Biochemist: What is the target, and where do we start? Numbering runs sequentially along each chain, so the nanobody's numbers aren't a standard antibody scheme.
Target: MKSFYAYIMASKRNGTLYVGSTSDLIKRVWEHKNKVIPGFSARYNVHILVYYEVHETYIEAARREKRFKNWCRQWKLNLIEELNPEWRDLYEEICS
Starting nanobody: QVQLVESGGGLVQAGGSLRLSCAASGSSVSSYDNGWYRQAPGKERELVAAIFRRGNTYYADSVKGRFTISRDNAKNTVYLQMNSLKPEDTAVYYCNFLRVYIRDGDYKVDSYWGKGTPVTVSS

The two are predicted to dock like this:
Amino acid sequence: MKSFYAYIMASKRNGTLYVGSTSDLIKRVWEHKNKVIPGFSARYNVHILVYYEVHETYIEAARREKRFKNWCRQWKLNLIEELNPEWRDLYEEICS
Amino acid sequence: QVQLVESGGGLVQAGGSLRLSCAASGSSVSSYDNGWYRQAPGKERELVAAIFRRGNTYYADSVKGRFTISRDNAKNTVYLQMNSLKPEDTAVYYCNFLRVYIRDGDYKVDSYWGKGTPVTVSS
């Protein structure tokens, strides 16, 4: 069974945020870190994975991504501070 | 300054095998997460396989069971064994080394790329 992800990347603690969804979180995070994705993510050095959640379907992950994009910045910060208060890069966690 | 040189690409019949090599200089392969990307004409680069510093591996769904990544520390080289090749595997293959570390309280990323080695799989 395949997993789908809604996630938030950051440039640093309390920095620029990027919201996305994907069926392959490791691949997508590598793409952000390598600046392979042109545009906003590369321009603002959004390379730390600060939050992710797993969904059983593409549609659920995409709906969650859209919800996050409609949230104001403070709501995204509140979510991160609740679940990852140290703003640790979760990259090592998903690669293990 | 890390330099990466890919080799082993070429023309092969569908169902065949190739072994790509990524020879590194300027640093140890074991200091990085090591990956292979590919880029077909008109498409974006995509990560197809990786071997992380801890030794665990990642494979894209399209290559699982057919491709194997490995690392030889003594030769300072990363390999991609490609079996059961399909025309869809036709691309330029790039070696990439990625390291995430903390400096002055901030996460930093070092990333190095090879020049690529072309692979063509004929039907």
């Amino acid at each position: 069974m395949k997993s789908f992800y809604a996630y938030i990347m950051a440039s640093k603690r309390n920095g620029t945020l990027y919201v996305g969804s994907t069926s392959d979180l490791i691949k997508r995070v590598w793409e952000h870190k390598n600046k392979v994705i042109p545009g906003f993510s590369a321009r603002y050095n959004v390379h730390i994975l600060v939050y992710y959640e797993v969904h059983e379907t593409y549609i659920e992950a995409a709906r969650r991504e859209k919800r996050f994009k409609n949230w104001c910045r403070q709501w995204k910060l509140n979510l991160i501070e609740e679940l990852n208060p140290e703003w640790r890069d979760l990259y090592e966690e998903i690669c293990s | 300054q890390v330099q990466l040189v890919e080799s082993g690409g070429g023309l092969v019949q569908a169902g065949g095998s190739l072994r790509l090599s990524c020879a590194a200089s300027g640093s140890s392969v074991s200091s990085y997460d090591n990956g292979w990307y590919r880029q077909a004409p008109g498409k974006e680069r995509e990560l197809v396989a990786a071997i992380f510093r801890r030794g665990n591996t990642y494979y894209a769904d399209s290559v699982k069971g057919r491709f194997t990544i490995s690392r030889d520390n003594a030769k300072n080289t990363v390999y991609l064994q490609m079996n059961s090749l399909k025309p869809e595997d036709t691309a330029v293959y790039y070696c990439n080394f990625l390291r995430v570390y903390i400096r002055d309280g901030d996460y930093k990323v070092d990333s190095y790329w090879g020049k690529g080695t072309p692979v063509t799989v004929s039907s």

Structural biologist: The target is a bacterial GIY-YIG domain-containing protein, from a family best known for DNA-cutting enzymes. All structures and binding effects discussed here are computed; none has been measured.

Biochemist: What does the site look like?

Structural biologist: Target Trp30 and Lys33 sit on a helix at its center, with Ile26, Lys27 and Asn34 alongside. Around them lie His47 and Ile48 on a strand, Asp89 in a loop, and Tyr91, Glu92 and Cys95 on another helix. It mixes greasy surface with charges of both signs. The nanobody covers it with CDR2, CDR3 and part of its framework.

Biochemist: The first round is Val109→Thr in CDR3. The valine packs against target Lys33 and His47.

Structural biologist: Predicted affinity holds level, so the reference stays as it is. Thr109 still packs on Lys33 and now hydrogen-bonds to His47. The polar contact probably makes up for the lost greasy one.

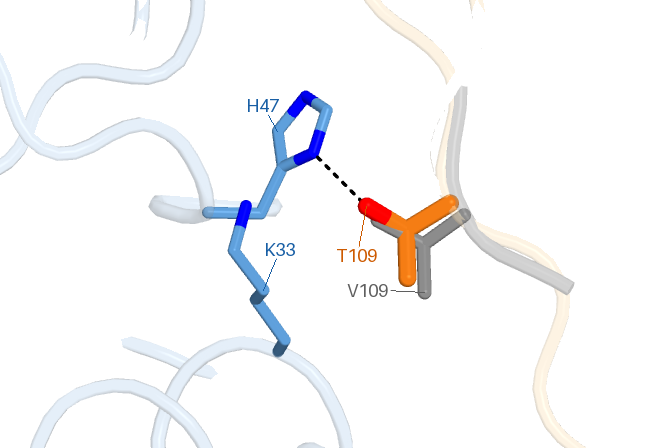
Close-up of Val109→Thr with target Lys33 and His47; the old side chain is gray, the new one orange and the target's residues blue. The close-ups each come from a single predicted structure, whose polar contacts are dashed; a bond that most other predictions lack is treated as absent in the text.

Biochemist: Next is Asp33→Glu + Arg53→Asn + Tyr107→Ile. Asp33, in CDR1, packs on target Trp30 and hydrogen-bonds to Tyr91. Arg53, in CDR2, forms a salt bridge with Glu92. Tyr107, in CDR3, packs on Ile48 and Asp89, and its side chain hydrogen-bonds to Asp89's backbone.

Structural biologist: Predicted affinity falls sharply, and the reference is kept. The model gives no reliable pose, so new contacts can't be read. Asparagine lacks the charge to pair with Glu92, which may contribute, but the round can't divide the blame.

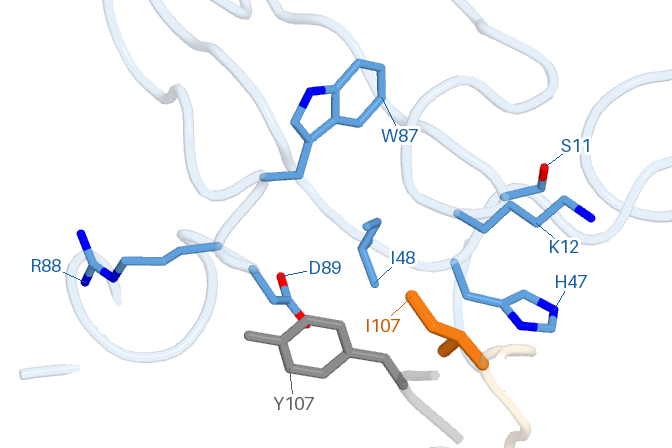
Close-up of Tyr107→Ile with target Ser11, Lys12, His47, Ile48, Trp87, Arg88 and Asp89.

Biochemist: Now a single replacement in CDR3, Leu98→Ile. The leucine packs on target Trp30 and Lys33.

Structural biologist: A sharp fall in predicted affinity; the reference stands. Ile98 keeps both contacts, but others disappear: Asp33's hydrogen bond to Tyr91, Tyr37's to Asn34, and Glu46's salt bridge with Lys27. Those distant losses probably matter more than the side chain's own packing.

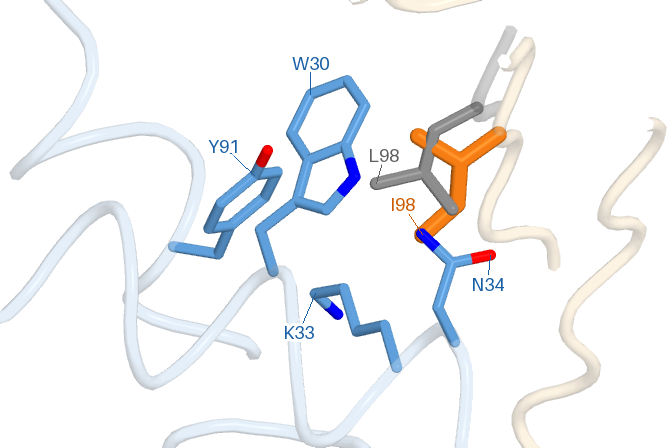
Close-up of Leu98→Ile with target Trp30, Lys33, Asn34 and Tyr91.

Biochemist: What about Asn96→Asp, also in CDR3? The asparagine hydrogen-bonds to target Asn34.

Structural biologist: Predicted affinity falls plainly, and the reference is unchanged. Asp96 hydrogen-bonds to both Trp30 and Asn34, so the listed contacts don't explain the loss.

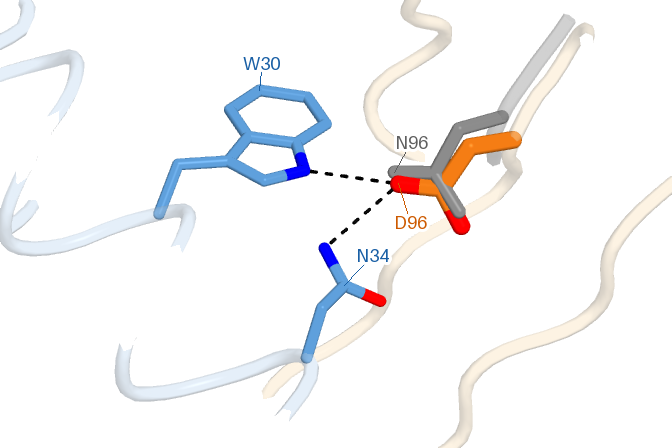
Close-up of Asn96→Asp with target Trp30 and Asn34.

Biochemist: This round combines Asn56→Ser + Tyr58→Trp + Leu98→Ser. In CDR2, Asn56 hydrogen-bonds to the backbone of target Cys95, while Tyr58 hydrogen-bonds to Asp24 and packs on it and Ile26. Leu98 has the packing described before.

Structural biologist: The design drops far below the reference in predicted affinity and is set aside. Its pose is too uncertain to interpret. Serine offers little greasy surface for Trp30, a likely handicap, though the three changes can't be separated.

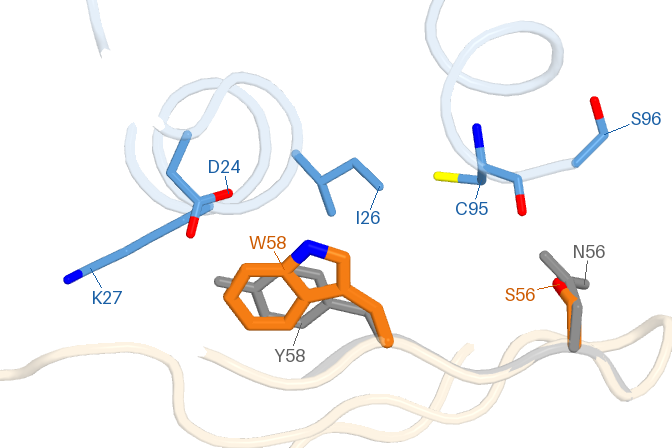
Close-up of Tyr58→Trp and Asn56→Ser, laid onto the earlier design's pose, with target Asp24, Ile26, Lys27, Cys95 and Ser96.

Biochemist: Leu98→Phe comes alone, at the same spot against target Trp30 and Lys33.

Structural biologist: Predicted affinity again falls sharply, leaving the reference in place. No dependable pose emerges. Phenylalanine is larger than leucine, so it may simply be too bulky here.

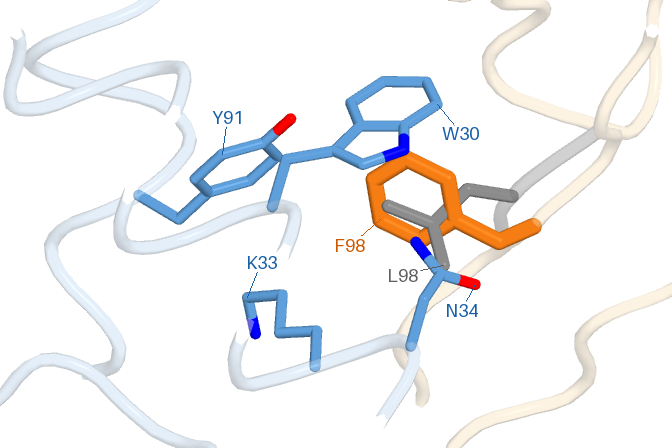
Close-up of Leu98→Phe with target Trp30, Lys33, Asn34 and Tyr91.

Biochemist: Phe52→Ile is a single change in CDR2. The phenylalanine packs on target Trp30 and Cys95.

Structural biologist: It costs a great deal of predicted affinity, and the reference remains. The new contacts can't be trusted, but the loss of the aromatic ring beside Trp30 is a reasonable suspect.

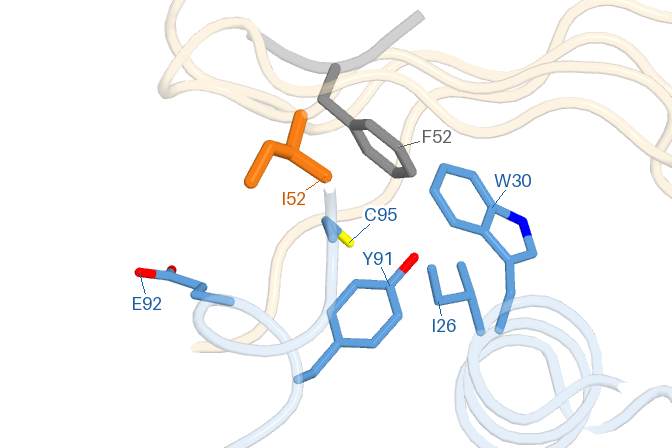
Close-up of Phe52→Ile with target Ile26, Trp30, Tyr91, Glu92 and Cys95.

Biochemist: Then Arg54→Lys + Tyr58→Leu + Tyr107→Phe. Arg54, in CDR2, only grazes target Glu92 and Ser96. Tyr58 and Tyr107 hold Asp24 and Asp89 as before.

Structural biologist: Predicted affinity falls sharply; the reference carries on. The pose is unreliable. Leucine and phenylalanine both lack the hydroxyl that tyrosine can use for hydrogen bonding, so those losses may count, in unknown proportion.

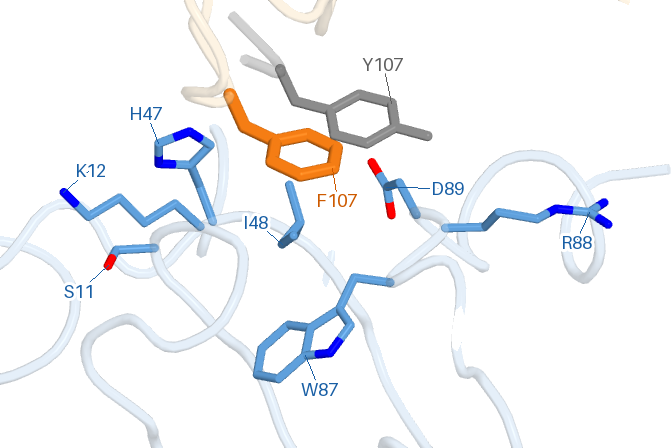
Close-up of Tyr107→Phe with target Ser11, Lys12, His47, Ile48, Trp87, Arg88 and Asp89.

Biochemist: A group of four follows: Phe52→Leu + Leu98→Ile + Val100→Asp + Val109→Leu. Val100, in CDR3, packs on target Lys33 and Tyr91; the others have their earlier contacts.

Structural biologist: Another steep drop in predicted affinity, so nothing is carried forward. There is no pose to rely on. Phe52→Leu removes an aromatic ring, as Phe52→Ile did, and that may contribute; the shares stay unknown.

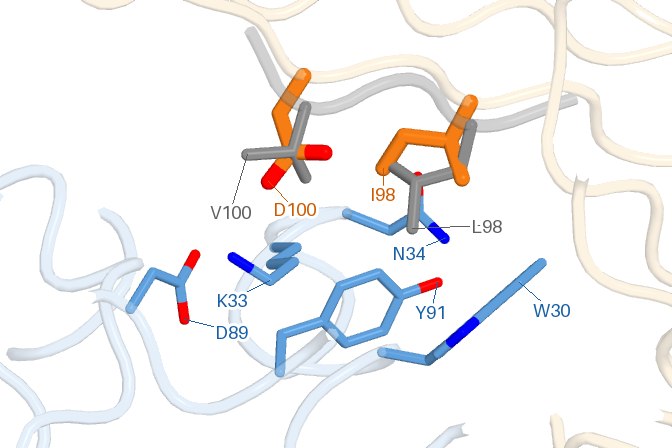
Close-up of Val100→Asp and Leu98→Ile, laid onto the earlier design's pose, with target Trp30, Lys33, Asn34, Asp89 and Tyr91.

Biochemist: Tyr107→Ala now stands alone. The tyrosine packs on target Ile48 and Asp89, with its side chain bonded to Asp89's backbone and its own backbone bonded to His47.

Structural biologist: Predicted affinity falls sharply, and the reference stays. The pose is not dependable, but here a single change is responsible. Alanine has neither the ring nor the hydroxyl, which probably explains the loss.

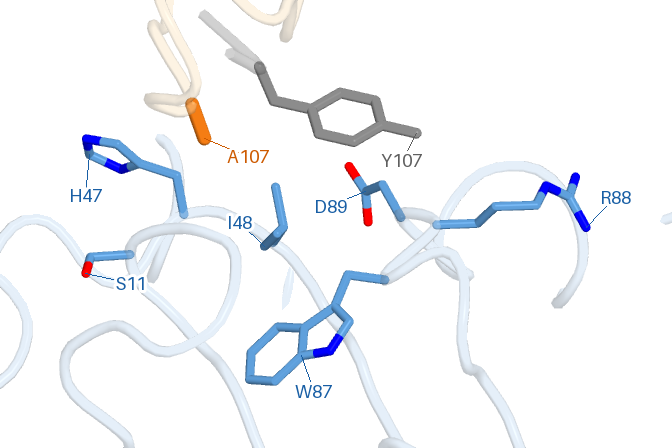
Close-up of Tyr107→Ala with target Ser11, His47, Ile48, Trp87, Arg88 and Asp89.

Biochemist: Next, all in CDR3: Asn96→Ser + Lys108→Glu + Val109→Thr + Ser111→Tyr. Asn96 and Ser111 each hydrogen-bond to target Asn34, Lys108 skims His47, and Val109 packs on Lys33 and His47.

Structural biologist: Predicted affinity rises plainly, and all four replacements enter the reference. Tyr111 packs on Asn34 and Lys35, Thr109 hydrogen-bonds to Lys33 and His47, and Ser96 and Glu108 make only slight contact. Elsewhere, Phe52 reaches Ile26 and Leu98 reaches Tyr91, while Tyr107's backbone bond to His47 is lost. Tyr111's larger surface may help, but the gain belongs to the group. Val109→Thr alone left predicted affinity level.

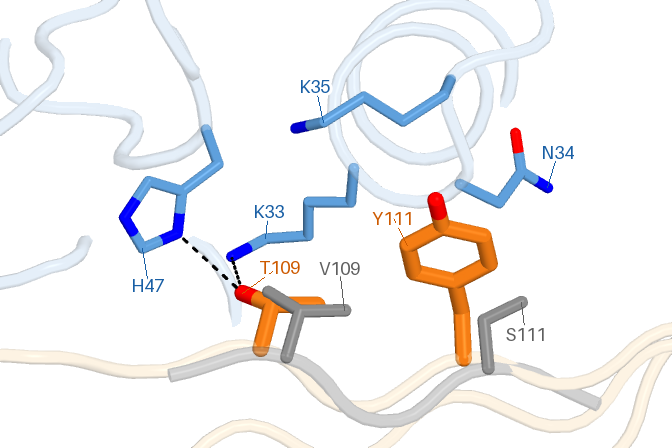
Close-up of Val109→Thr and Ser111→Tyr with target Lys33, Asn34, Lys35 and His47.

Biochemist: From that reference, Asp110→Glu in CDR3. The aspartate has no steady contact with the target.

Structural biologist: Predicted affinity is essentially unchanged, so Asp110 stays. Glu110 has no steady contact either, though neighboring Thr109 now packs on His47. A same-charge swap away from the target would be expected to matter little.

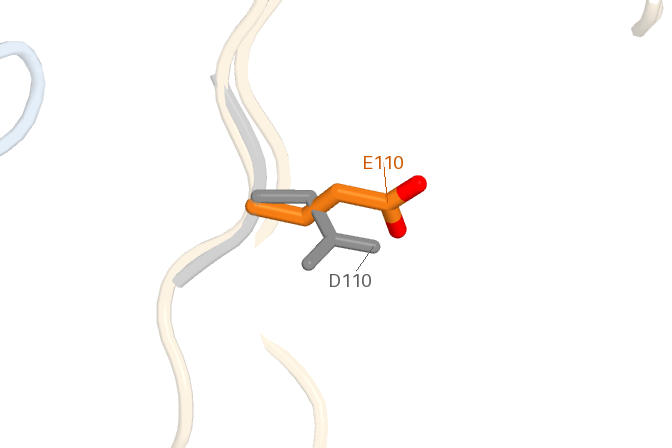
Close-up of Asp110→Glu, with no target residue close enough to be drawn.

Biochemist: Leu98→Ile returns in this new setting. Leu98 now packs on target Trp30, Lys33 and Tyr91.

Structural biologist: This time predicted affinity rises plainly, and Ile98 joins the reference. It keeps all those contacts; Thr109 gains packing on His47, while Val100 loses Tyr91. The same replacement failed in the starting design, so its effect depends on its surroundings. The contacts don't fully show why.

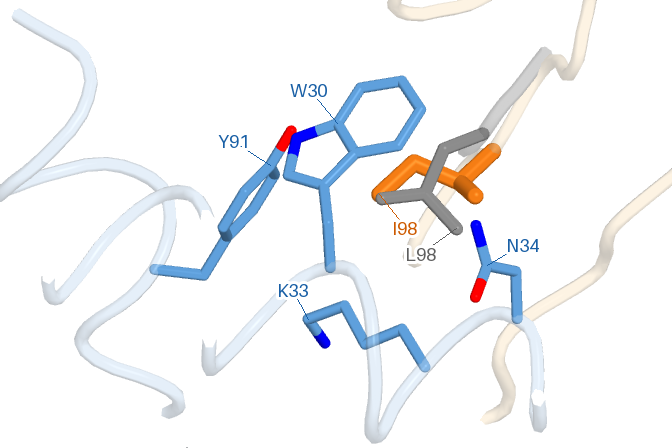
Close-up of Leu98→Ile with target Trp30, Lys33, Asn34 and Tyr91.

Biochemist: Now CDR2, with Ala50→Val + Phe52→Val + Tyr58→Ser. Ala50 packs on target Trp30, Phe52 on Ile26, Trp30 and Cys95, and Tyr58 hydrogen-bonds to Asp24 and packs on it and Ile26.

Structural biologist: Predicted affinity falls sharply, and the reference is untouched. No trustworthy pose results. Two aromatic rings are gone, a likely cost, though the round doesn't isolate either.

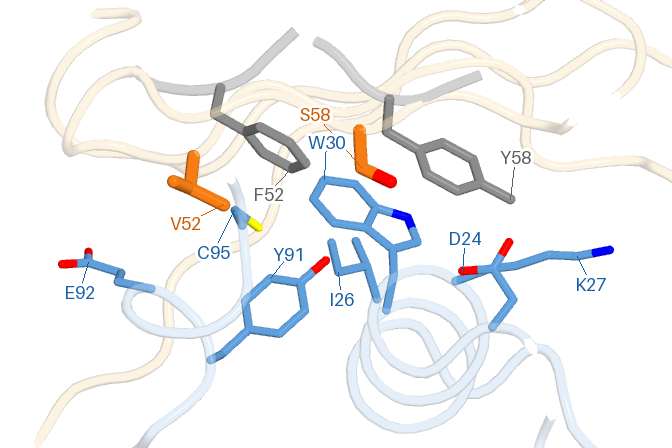
Close-up of Phe52→Val and Tyr58→Ser with target Asp24, Ile26, Lys27, Trp30, Tyr91, Glu92 and Cys95.

Biochemist: In CDR3, Ser96→Asn + Ile98→Leu + Val100→Thr + Thr109→Leu. Ser96 lightly touches target Trp30 and Asn34, Ile98 packs on Trp30, Lys33 and Tyr91, Val100 packs on Lys33, and Thr109 packs on Lys33 and His47 and hydrogen-bonds to His47.

Structural biologist: A sharp fall in predicted affinity; the reference holds. Asn96 hydrogen-bonds to Trp30 and Asn34, and Thr100 to Lys33. But Leu98 no longer reaches Tyr91, Leu109 can't keep the hydrogen bond to His47, and Tyr37 loses its bond to Asn34. Those losses probably outweigh the gains.

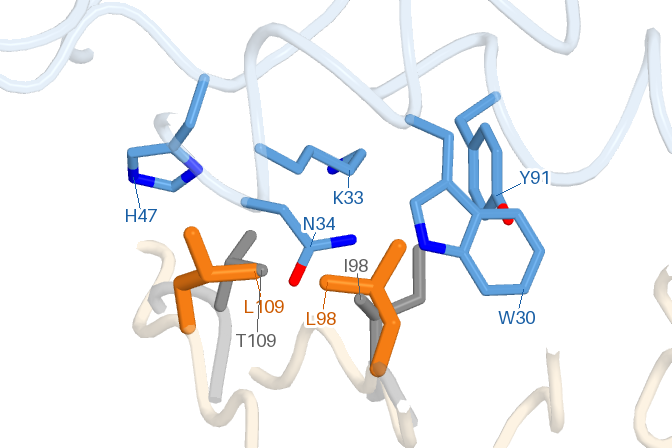
Close-up of Ile98→Leu and Thr109→Leu with target Trp30, Lys33, Asn34, His47 and Tyr91.

Biochemist: Then Arg54→Ile + Tyr58→Val + Tyr107→Phe + Tyr111→Ile. Arg54 packs on target Ser96, Tyr58 holds Asp24 and Ile26, Tyr107 packs on Ile48, Arg88 and Asp89 and bonds to Asp89's backbone, and Tyr111 packs on Asn34 and Lys35.

Structural biologist: Predicted affinity plunges, and none of these is kept. The pose can't be trusted. All three tyrosines lose their hydroxyls, a plausible cause that this round can't apportion.

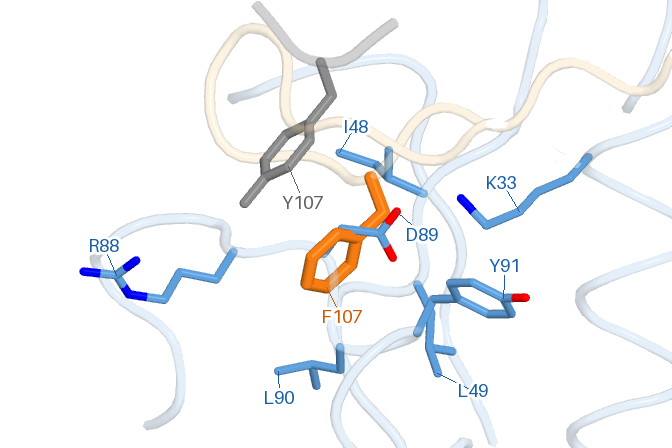
Close-up of Tyr107→Phe, laid onto the earlier design's pose, with target Lys33, Ile48, Leu49, Arg88, Asp89, Leu90 and Tyr91.

Biochemist: Next is Asn56→Gln + Val100→Thr + Arg103→Asp. Asn56 hydrogen-bonds to the backbone of target Cys95, Val100 packs on Lys33, and Arg103, in CDR3, has no steady contact.

Structural biologist: Predicted affinity rises plainly, and all three replacements become part of the reference. Thr100 hydrogen-bonds to Lys33, Gln56 merely brushes Cys95 and Ser96, and Asp103 stays clear of the target. Thr100's polar contact may help, but it also appeared in a failed group, so it isn't sufficient by itself.

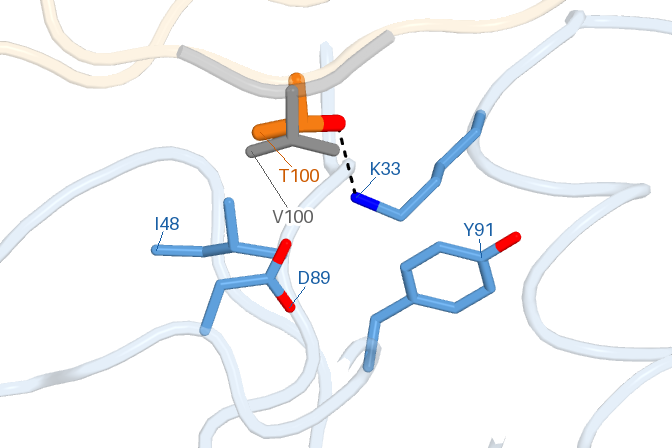
Close-up of Val100→Thr with target Lys33, Ile48, Asp89 and Tyr91.

Biochemist: And Arg53→Tyr + Ser96→His + Tyr107→Gly + Tyr111→Asn? Arg53 pairs with target Glu92, Ser96 hydrogen-bonds to Asn34, and Tyr107 and Tyr111 have the contacts just described.

Structural biologist: Predicted affinity falls sharply, so the reference stays. No reliable pose is found. Glycine has no side chain to replace Tyr107's contacts, which fits the loss seen with alanine, but the other changes may add to it.

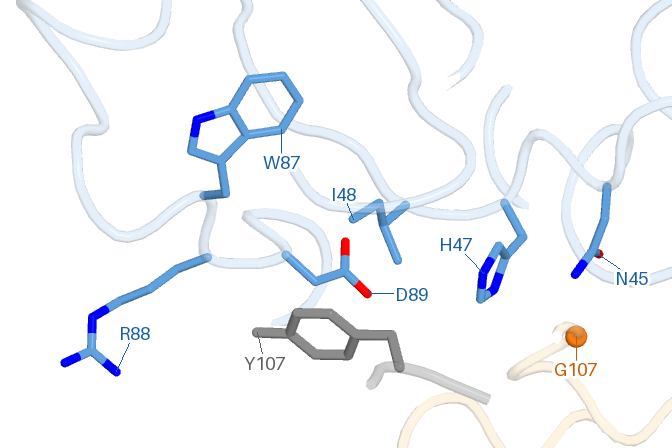
Close-up of Tyr107→Gly, laid onto the earlier design's pose, with target Asn45, His47, Ile48, Trp87, Arg88 and Asp89.

Biochemist: Which design finishes as the best?

Structural biologist: The one carrying Asn56→Gln, Asn96→Ser, Leu98→Ile, Val100→Thr, Arg103→Asp, Lys108→Glu, Val109→Thr and Ser111→Tyr. Its predicted affinity is far above the starting design's, and its modelled interface is confident.
Final nanobody: QVQLVESGGGLVQAGGSLRLSCAASGSSVSSYDNGWYRQAPGKERELVAAIFRRGQTYYADSVKGRFTISRDNAKNTVYLQMNSLKPEDTAVYYCSFIRTYIDDGDYETDYYWGKGTPVTVSS

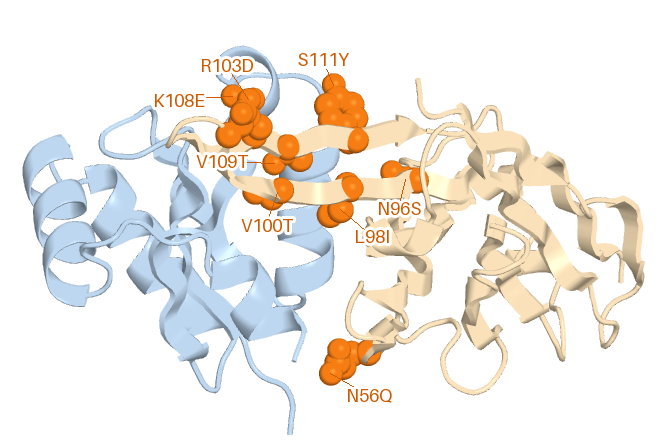
The whole final complex, with the target pale blue, the binder pale orange and the side chains that differ from the start as orange spheres.

Biochemist: So what does this target want from a binder?

Structural biologist: The predictions favor Tyr107 most clearly: it packs near target Ile48 and Asp89 and bonds to Asp89's backbone, and alanine alone is costly. They also favor an aromatic Phe52 against Trp30, since isoleucine alone fails there.

Biochemist: And the rest of CDR3?

Structural biologist: At 98, a medium-sized greasy side chain suits Trp30 and Lys33. Phenylalanine fails alone, and the choice between leucine and isoleucine depends on the surrounding sequence. At 96, avoid aspartate; serine belongs to a successful group. Threonine is acceptable at 109, near Lys33 and His47, and leucine appears there only in failed groups. Thr100 and Tyr111 come with gains, but neither is tested alone.

Biochemist: What should be left in place?

Structural biologist: Keep Arg53 opposite Glu92 and Tyr58 by Asp24 and Ile26; their replacements occur only in failed groups, so the evidence is suggestive. Glu46 with Lys27 and Asp61 with Lys2 are sensible charge pairs, though never tested by replacement. Above all, avoid trimming the aromatic contacts, and recheck a rejected replacement when its neighbors change.